# Nanobody mutations at a mixed polar and hydrophobic site on endonuclease V

The site on mouse endonuclease V (UniProt Q8C9A2) posed a problem of mixed chemistry. A helix presented leucines beside charged side chains, and the neighbouring strands and loops interleaved hydrophobic and polar residues. A binder had to cover the nonpolar surface while leaving nearby charges either paired or exposed to water.

Target sequence: PPEETLSLWKGEQARLKARVVDRDTEAWQRDPSFSGLQKVGGVDVSFVKGDSVRACASLVVLSYPELKVVYEDSRMVGLKAPYVSGFLAFREVPFLVELVQRLQEKEPDLMPQVVLVDGNGVLHQRGFGVACHLGVLTELPCIGVAKKLLQVDGLENNALHKEKIVLLQAGGDTFPLIGSSGTVLGMALRSHDHSTKPLYVSVGHRISLEVAVRLTHHCCRFRIPEPIRQADIRSREYI

Starting nanobody (VHH) sequence: QVQLQESGGGLVQAGGSLRLSCTTSGFTFSSYLFSWFRQAPGEEREFVGDISASGDALHYADSVKGRFTISRDNAKNTFYLQMNSLKTEDTAVYYCARTSVQSSGYGTDNMYDPWGQGTQVTVSS

A model of the two together, with the target as the first chain:
Amino acid sequence: PPEETLSLWKGEQARLKARVVDRDTEAWQRDPSFSGLQKVGGVDVSFVKGDSVRACASLVVLSYPELKVVYEDSRMVGLKAPYVSGFLAFREVPFLVELVQRLQEKEPDLMPQVVLVDGNGVLHQRGFGVACHLGVLTELPCIGVAKKLLQVDGLENNALHKEKIVLLQAGGDTFPLIGSSGTVLGMALRSHDHSTKPLYVSVGHRISLEVAVRLTHHCCRFRIPEPIRQADIRSREYI
Amino acid sequence: QVQLQESGGGLVQAGGSLRLSCTTSGFTFSSYLFSWFRQAPGEEREFVGDISASGDALHYADSVKGRFTISRDNAKNTFYLQMNSLKTEDTAVYYCARTSVQSSGYGTDNMYDPWGQGTQVTVSS
């Protein structure tokens, strides 16, 4: 895209980043058993094979702690913005916001109290990943759950990192992702006893890292948390 | 019993050097990763750096990169923090820690057991 567009996007990320709240803001978040948490959302954007323009965006809401789908909305969308590393959210977030708006209009009583997002939150080149972007625009608590380590701020998928992964022996085991800046950017989480590939959890909005990791783990019946898994299934059914 | 003990702290002038040692016992030293942390009065404990079991992979905080070097001597069951070009901002209690498997708990300190007792480093101007 034009250099002017990238400059505007960087400016927008910086402005929105100032609105991120990286602490617990909801009563259920402070409860050891998550008492009061009843609805957890998941979002996904899946692309049509061989087509750089068409995608399916999905929003699901699951009951908690039962993790049963109580709401789903999937829409084919036409991507208008080009893919640019570090700016992926500008392609996807407008459609995810629209799905949240549609939920508010159609079934407001099913609005989720937190959304798990396939991608990063503050673990990002500019500290403002897709989970932060969606969270700030909707003012919903959001958690970033990435399947691969984003190598920023001195984080590298090297021998040191792989040795730390070996230390994760059971579901629920974690280690902190400490950047060269000294900032804890997220946590690596072994989400399931039988999964050796960790998840990389980071704050999106209106949640502490500790609560984000604990909830993510409690949502995992498989390696991938159920809200994200169910959103992905719905998207793939459309494409 | 599993133990870590720091030594080598003290008072040093800005621009000077100091070498901390972490001596270990009660476990197979060569099998573990180790970390250095520090804590100034009224501050949270701050990551300084860590070292892989082989000694070949290292990660340093930006605040100390280029000035501090971590190394290990498996024959002596000891790992080290060489601190050069010291600044008054480096004044802190320095802790060594063994990286270990932690169950339950989702906080940032769940990978470190045990910790040493700490050694004071004071850098005067």

All structures and outcomes were computed predictions, untested by experiment. Residues were numbered sequentially along each chain, not by an antibody scheme. Each design was made from and compared with the template, meaning the best design up to that point.

## N110→F

N110, in the binder's CDR3 loop, had no steady contact with the target. Replacing it with phenylalanine gave a far poorer predicted binder, which could not be placed reliably on the target. The contacts did not explain this, although the asparagine may have supported the loop's shape.

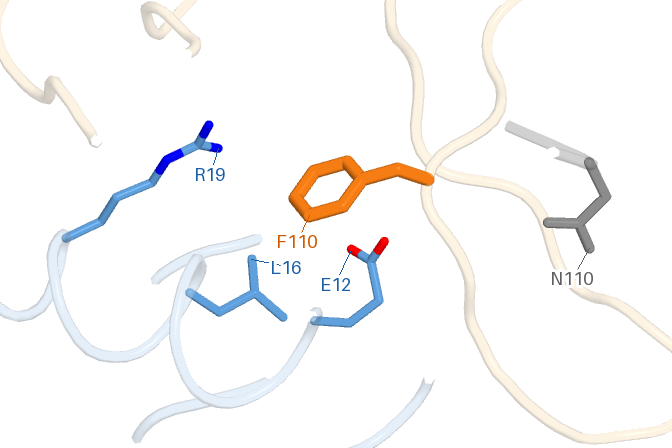
N110→F near target E12, L16 and R19, with the earlier binder overlaid on the new pose (old side chain gray, new one orange, target residues blue). Each close-up shows one of several predicted models, with close polar atoms joined by dashes; a bond that most other predictions lack is treated as absent in the text.

## A53→Y

In CDR2, A53 formed a hydrogen bond to target E163 through its backbone. With tyrosine there, the design was a better predicted binder and became the template. Y53 kept the bond and also packed against E163, suggesting that the ring usefully covered part of the glutamate. Nearby, binder H59 traded its hydrogen bond with target S180 for one with the backbone of target G154.

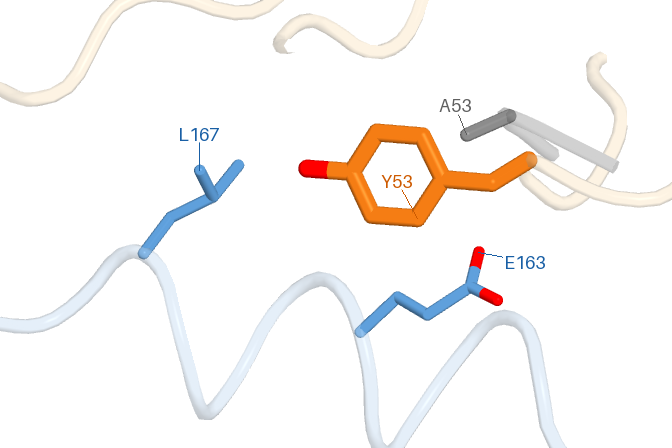
A53→Y beside target E163 and L167.

## Y53→N

Asparagine next replaced the tyrosine that lay against target E163. The result was a poorer predicted binder, so Y53 stayed. N53 retained both the backbone bond and the packing on E163, leaving no clear local explanation. Contacts lost elsewhere, between binder A57 and target N158 and between binder H59 and target G154, may have contributed.

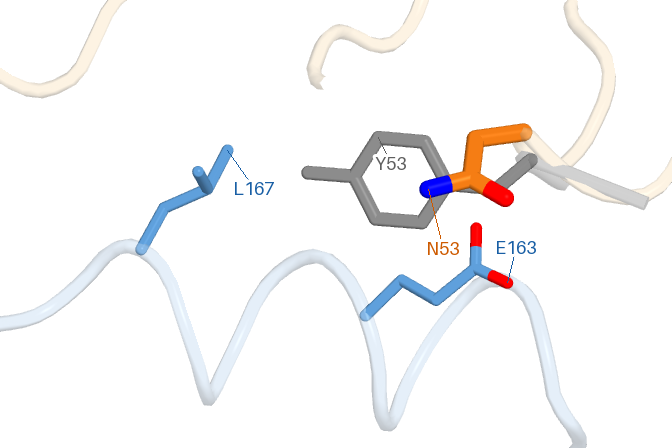
Y53→N with target E163 and L167.

## A57→Q

The small CDR2 residue A57 rested against target N158 and L160 at the start of the helix. Glutamine in its place produced a much poorer predicted binder and was dropped. No reliable binding pose emerged. A long, polar side chain was probably hard to accommodate where a methyl group had sat.

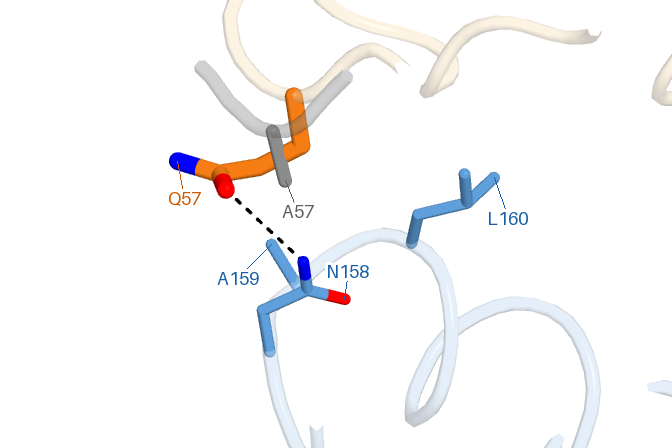
A57→Q beside target N158, A159 and L160.

## Y53→S

This mutation exchanged the ring packed against target E163 for a short serine. The design was neither a better nor a poorer predicted binder, and the template kept Y53. S53 preserved the backbone bond and added a side-chain hydrogen bond to E163. A hydroxyl paired with the carboxylate could apparently substitute for aromatic packing.

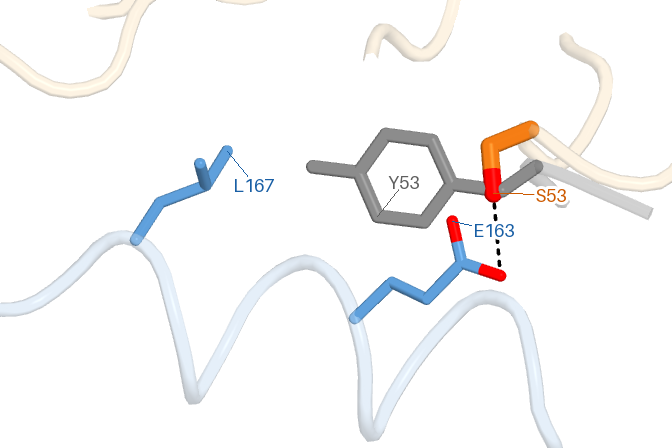
Y53→S next to target E163 and L167.

## Q102→K

Q102 in CDR3 only grazed target G172, D173 and T174. Lysine made the design a better predicted binder and was carried forward. K102 itself made only marginal contact with D173. Attraction between their opposite charges, which can act without tight packing, was a plausible reason for the gain.

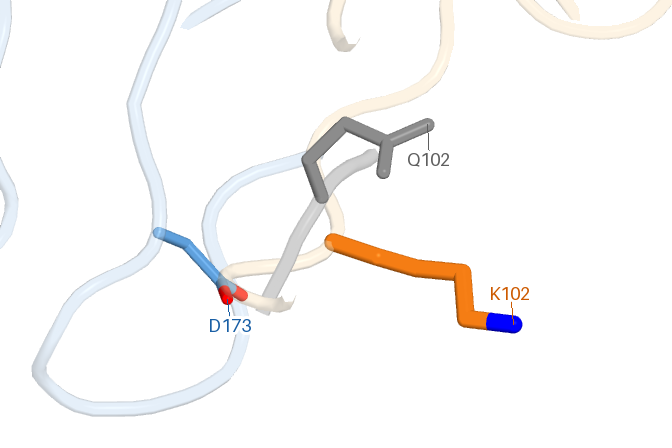
Q102→K near target D173.

## D50→E and M111→W

D50 in CDR2 formed a salt bridge with target K164, while M111 in CDR3 lay on target T174, F175, P176 and M187. Mutating them to glutamate and tryptophan gave a comparable predicted binder, and the template was unchanged.

E50 kept the salt bridge and reached target L160. W111 covered the same residues as methionine and added hydrogen bonding to T174. Losses elsewhere, including the packing of binder L33 on target L167, may have offset these gains.

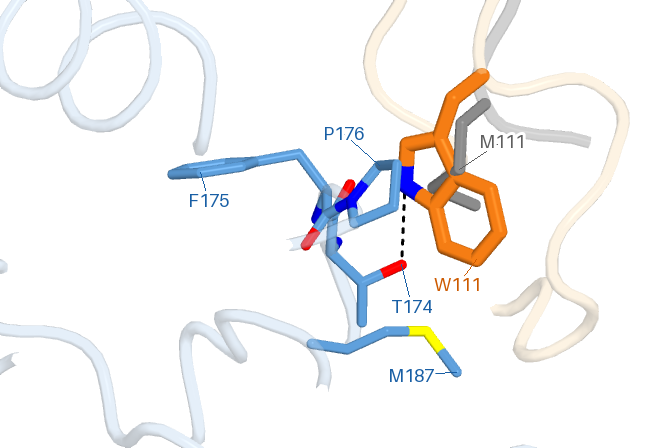
M111→W against target T174, F175, P176 and M187.

## T99→L and M111→W

Tryptophan again replaced M111 on the target strands around P176, this time with leucine replacing CDR3 residue T99, which touched target L167. The pair yielded a far better predicted binder, and both mutations entered the template.

L99 packed against target K164 and F175, while W111 lay on target P176, V184 and M187. Binder V101 gained a backbone-to-backbone hydrogen bond with target T174. The larger nonpolar side chains probably filled the surface between helix and strands more completely. The contrast with the preceding design pointed toward L99, but neither mutation was tested alone.

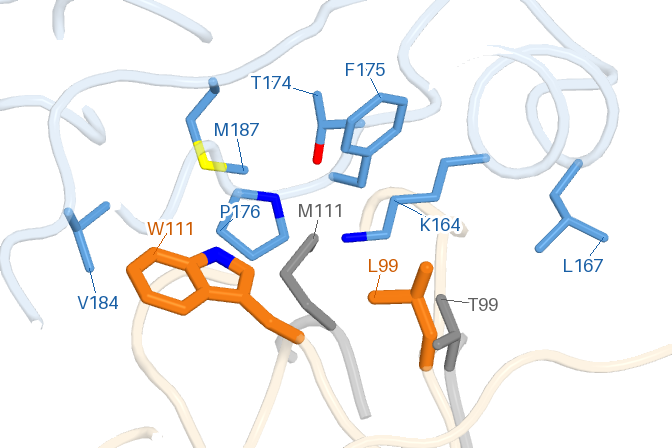
T99→L and M111→W among target K164, F175, P176, V184 and M187.

## S52→K and H59→L

In CDR2, S52 touched target L160, and H59 hydrogen-bonded to the backbones of target G154 and I178 while packing against the adjacent loops. Introducing lysine and leucine together made a far poorer predicted binder, and neither was kept.

The nanobody adopted a different pose, with both new residues against target E139 and K52 forming a salt bridge to it, close to the like charge of target R206. At the original site, leucine could not have supplied histidine's hydrogen bonds, and lysine may have been repelled by target K164.

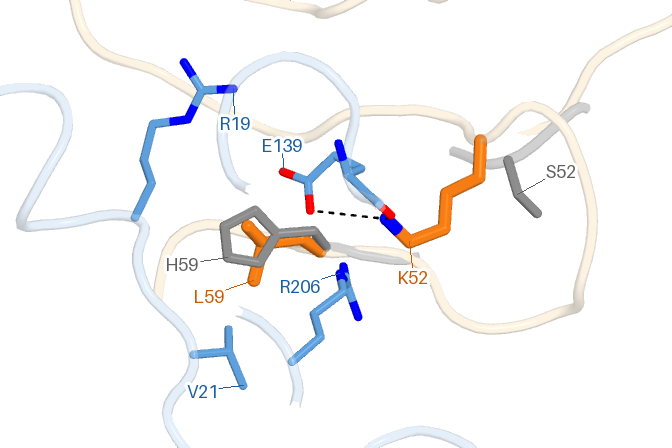
S52→K and H59→L near target E139 and R206, with the earlier binder overlaid on the new pose.

## A57→V, L99→W and W111→V

In the template, A57 touched target N158 and L160, L99 met target K164 and F175, and W111 covered target P176, V184 and M187. Placing valine at 57 and 111 and tryptophan at 99 gave a roughly equivalent predicted binder, which was not adopted.

V57 kept alanine's partners, W99 additionally reached target L167, and V111 retained only P176. Added bulk at 99 may have compensated for the coverage lost at 111.

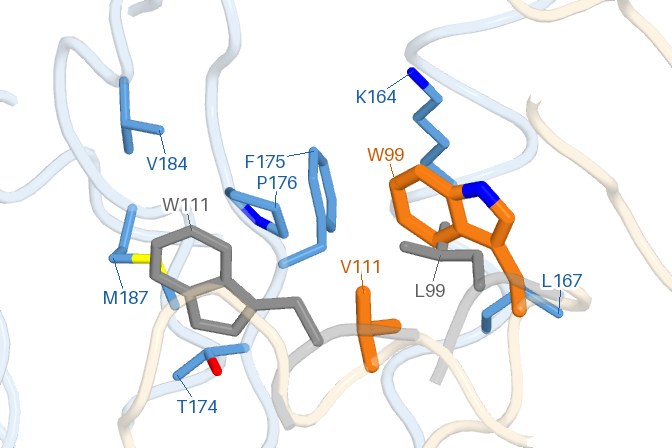
L99→W and W111→V with target K164, L167, F175, P176, V184 and M187.

## A57→W and S103→K

Tryptophan replaced A57 beside target N158 and L160, and lysine replaced CDR3 residue S103, which had no consistent target partner. This design was a poorer predicted binder and was set aside.

W57 touched target N158 and A159 but no longer L160, while K103 lay against target G172 and D173. The backbone bond to target T174 passed from binder V101 to K102. Crowding at 57 would agree with the glutamine result, although K103 could also have contributed.

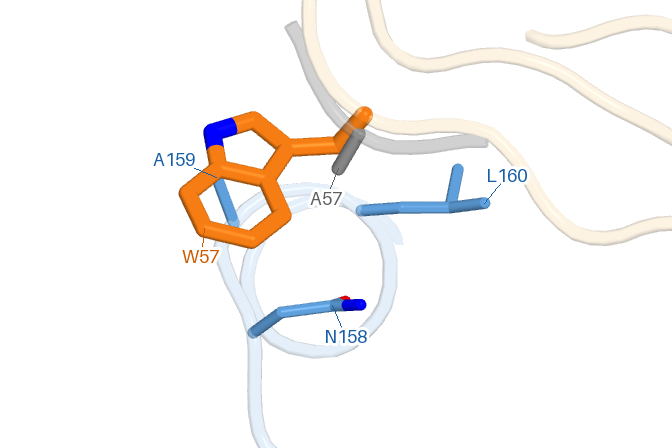
A57→W beside target N158, A159 and L160.

## L99→D and K102→T

L99 was packed against target K164 and F175, and K102 lay loosely near target D173. With aspartate and threonine in their places, the design was a much poorer predicted binder, so the template stood.

D99 lost F175 and scarcely met K164 despite its complementary charge. T102 only brushed target Q169 and D173. Likely costs included placing a carboxylate by a nonpolar surface and removing a positive charge near D173, but their shares could not be separated.

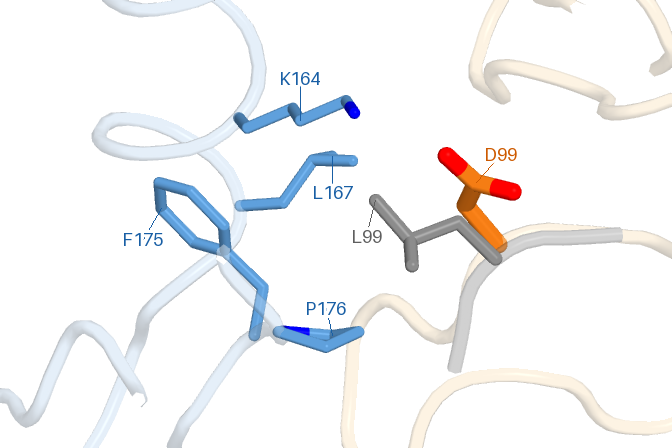
L99→D near target K164, L167, F175 and P176.

## A57→T, Y106→W and T108→Y

A57 contacted target N158 and L160. In CDR3, Y106 lay on target L209 and E210 in another helix, and T108 had no stable contact. Mutating them to threonine, tryptophan and tyrosine, respectively, produced a better predicted binder, which became the template.

T57 kept the same partners, W106 extended its packing to target M187 and V213, and Y108 reached target I178. Broader aromatic coverage of hydrophobic surface was the likely benefit, though no single mutation could be credited.

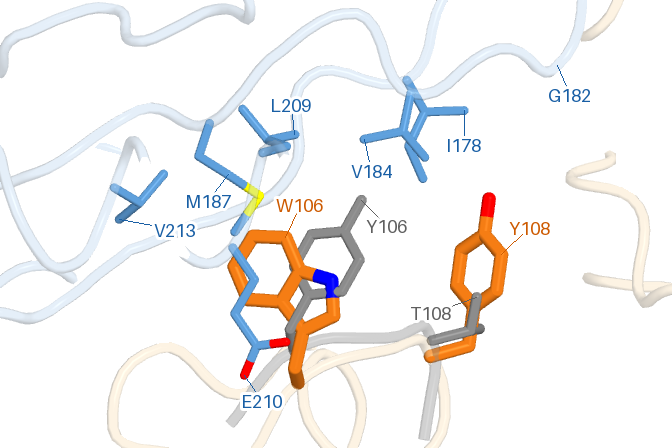
Y106→W and T108→Y with target I178, M187, L209, E210 and V213.

## I51→D and W106→L

I51 in CDR2 only skimmed target L160, whereas W106 spanned target M187, L209, E210 and V213. Aspartate at 51 and leucine at 106 gave a slightly poorer predicted binder, and neither was retained.

D51 remained peripheral, and L106 made only faint contact with L209 and E210. New hydrogen bonds from binder S52 and the backbone of S54 to target E163 may have softened the loss of packing.

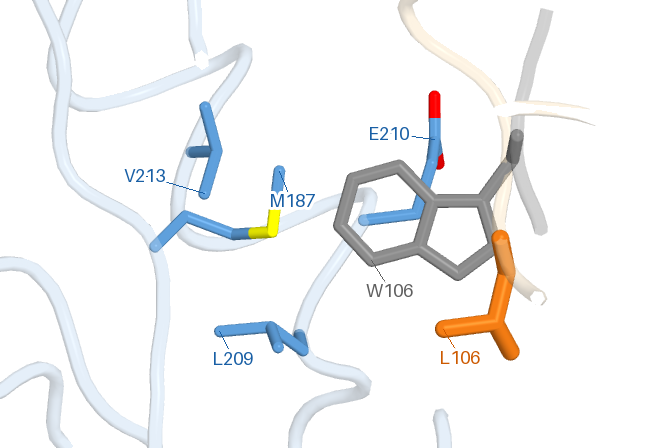
W106→L beside target M187, L209, E210 and V213.

## The final design and the preferences of the site

The best design combined A53→Y, A57→T, T99→L, Q102→K, Y106→W, T108→Y and M111→W. It was a far better predicted binder than the starting nanobody, and its interface was modelled with confidence.

Final sequence: QVQLQESGGGLVQAGGSLRLSCTTSGFTFSSYLFSWFRQAPGEEREFVGDISYSGDTLHYADSVKGRFTISRDNAKNTFYLQMNSLKTEDTAVYYCARLSVKSSGWGYDNWYDPWGQGTQVTVSS

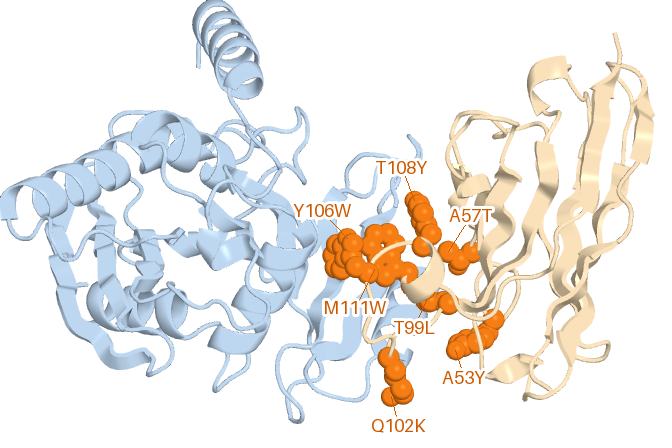
The final complex, with the target pale blue, the binder pale orange and side chains differing from the start as orange spheres.

The predictions favored large hydrophobic or aromatic side chains in CDR3: L99 against target K164 and F175, W111 over target P176, V184 and M187, W106 by target L209 and V213, and Y108 joining framework F47 on target I178. The evidence for these came from combined mutations. Binder L33, never varied, covered the target helix from L160 to L167.

Polar pairings surrounded this packing. In the final model, binder D50 and K102 formed salt bridges with target K164 and D173, respectively, while binder H59 and V101 hydrogen-bonded to the target backbone. Tyrosine or serine suited binder position 53, opposite target E163, and position 57 accepted compact residues such as alanine, valine or threonine.

The predictions disfavored glutamine at binder position 57 and phenylalanine at 110. With less certainty, because these changes came in pairs, they also argued against tryptophan at 57, an acid at 99 combined with loss of K102, and lysine at 52 combined with loss of H59.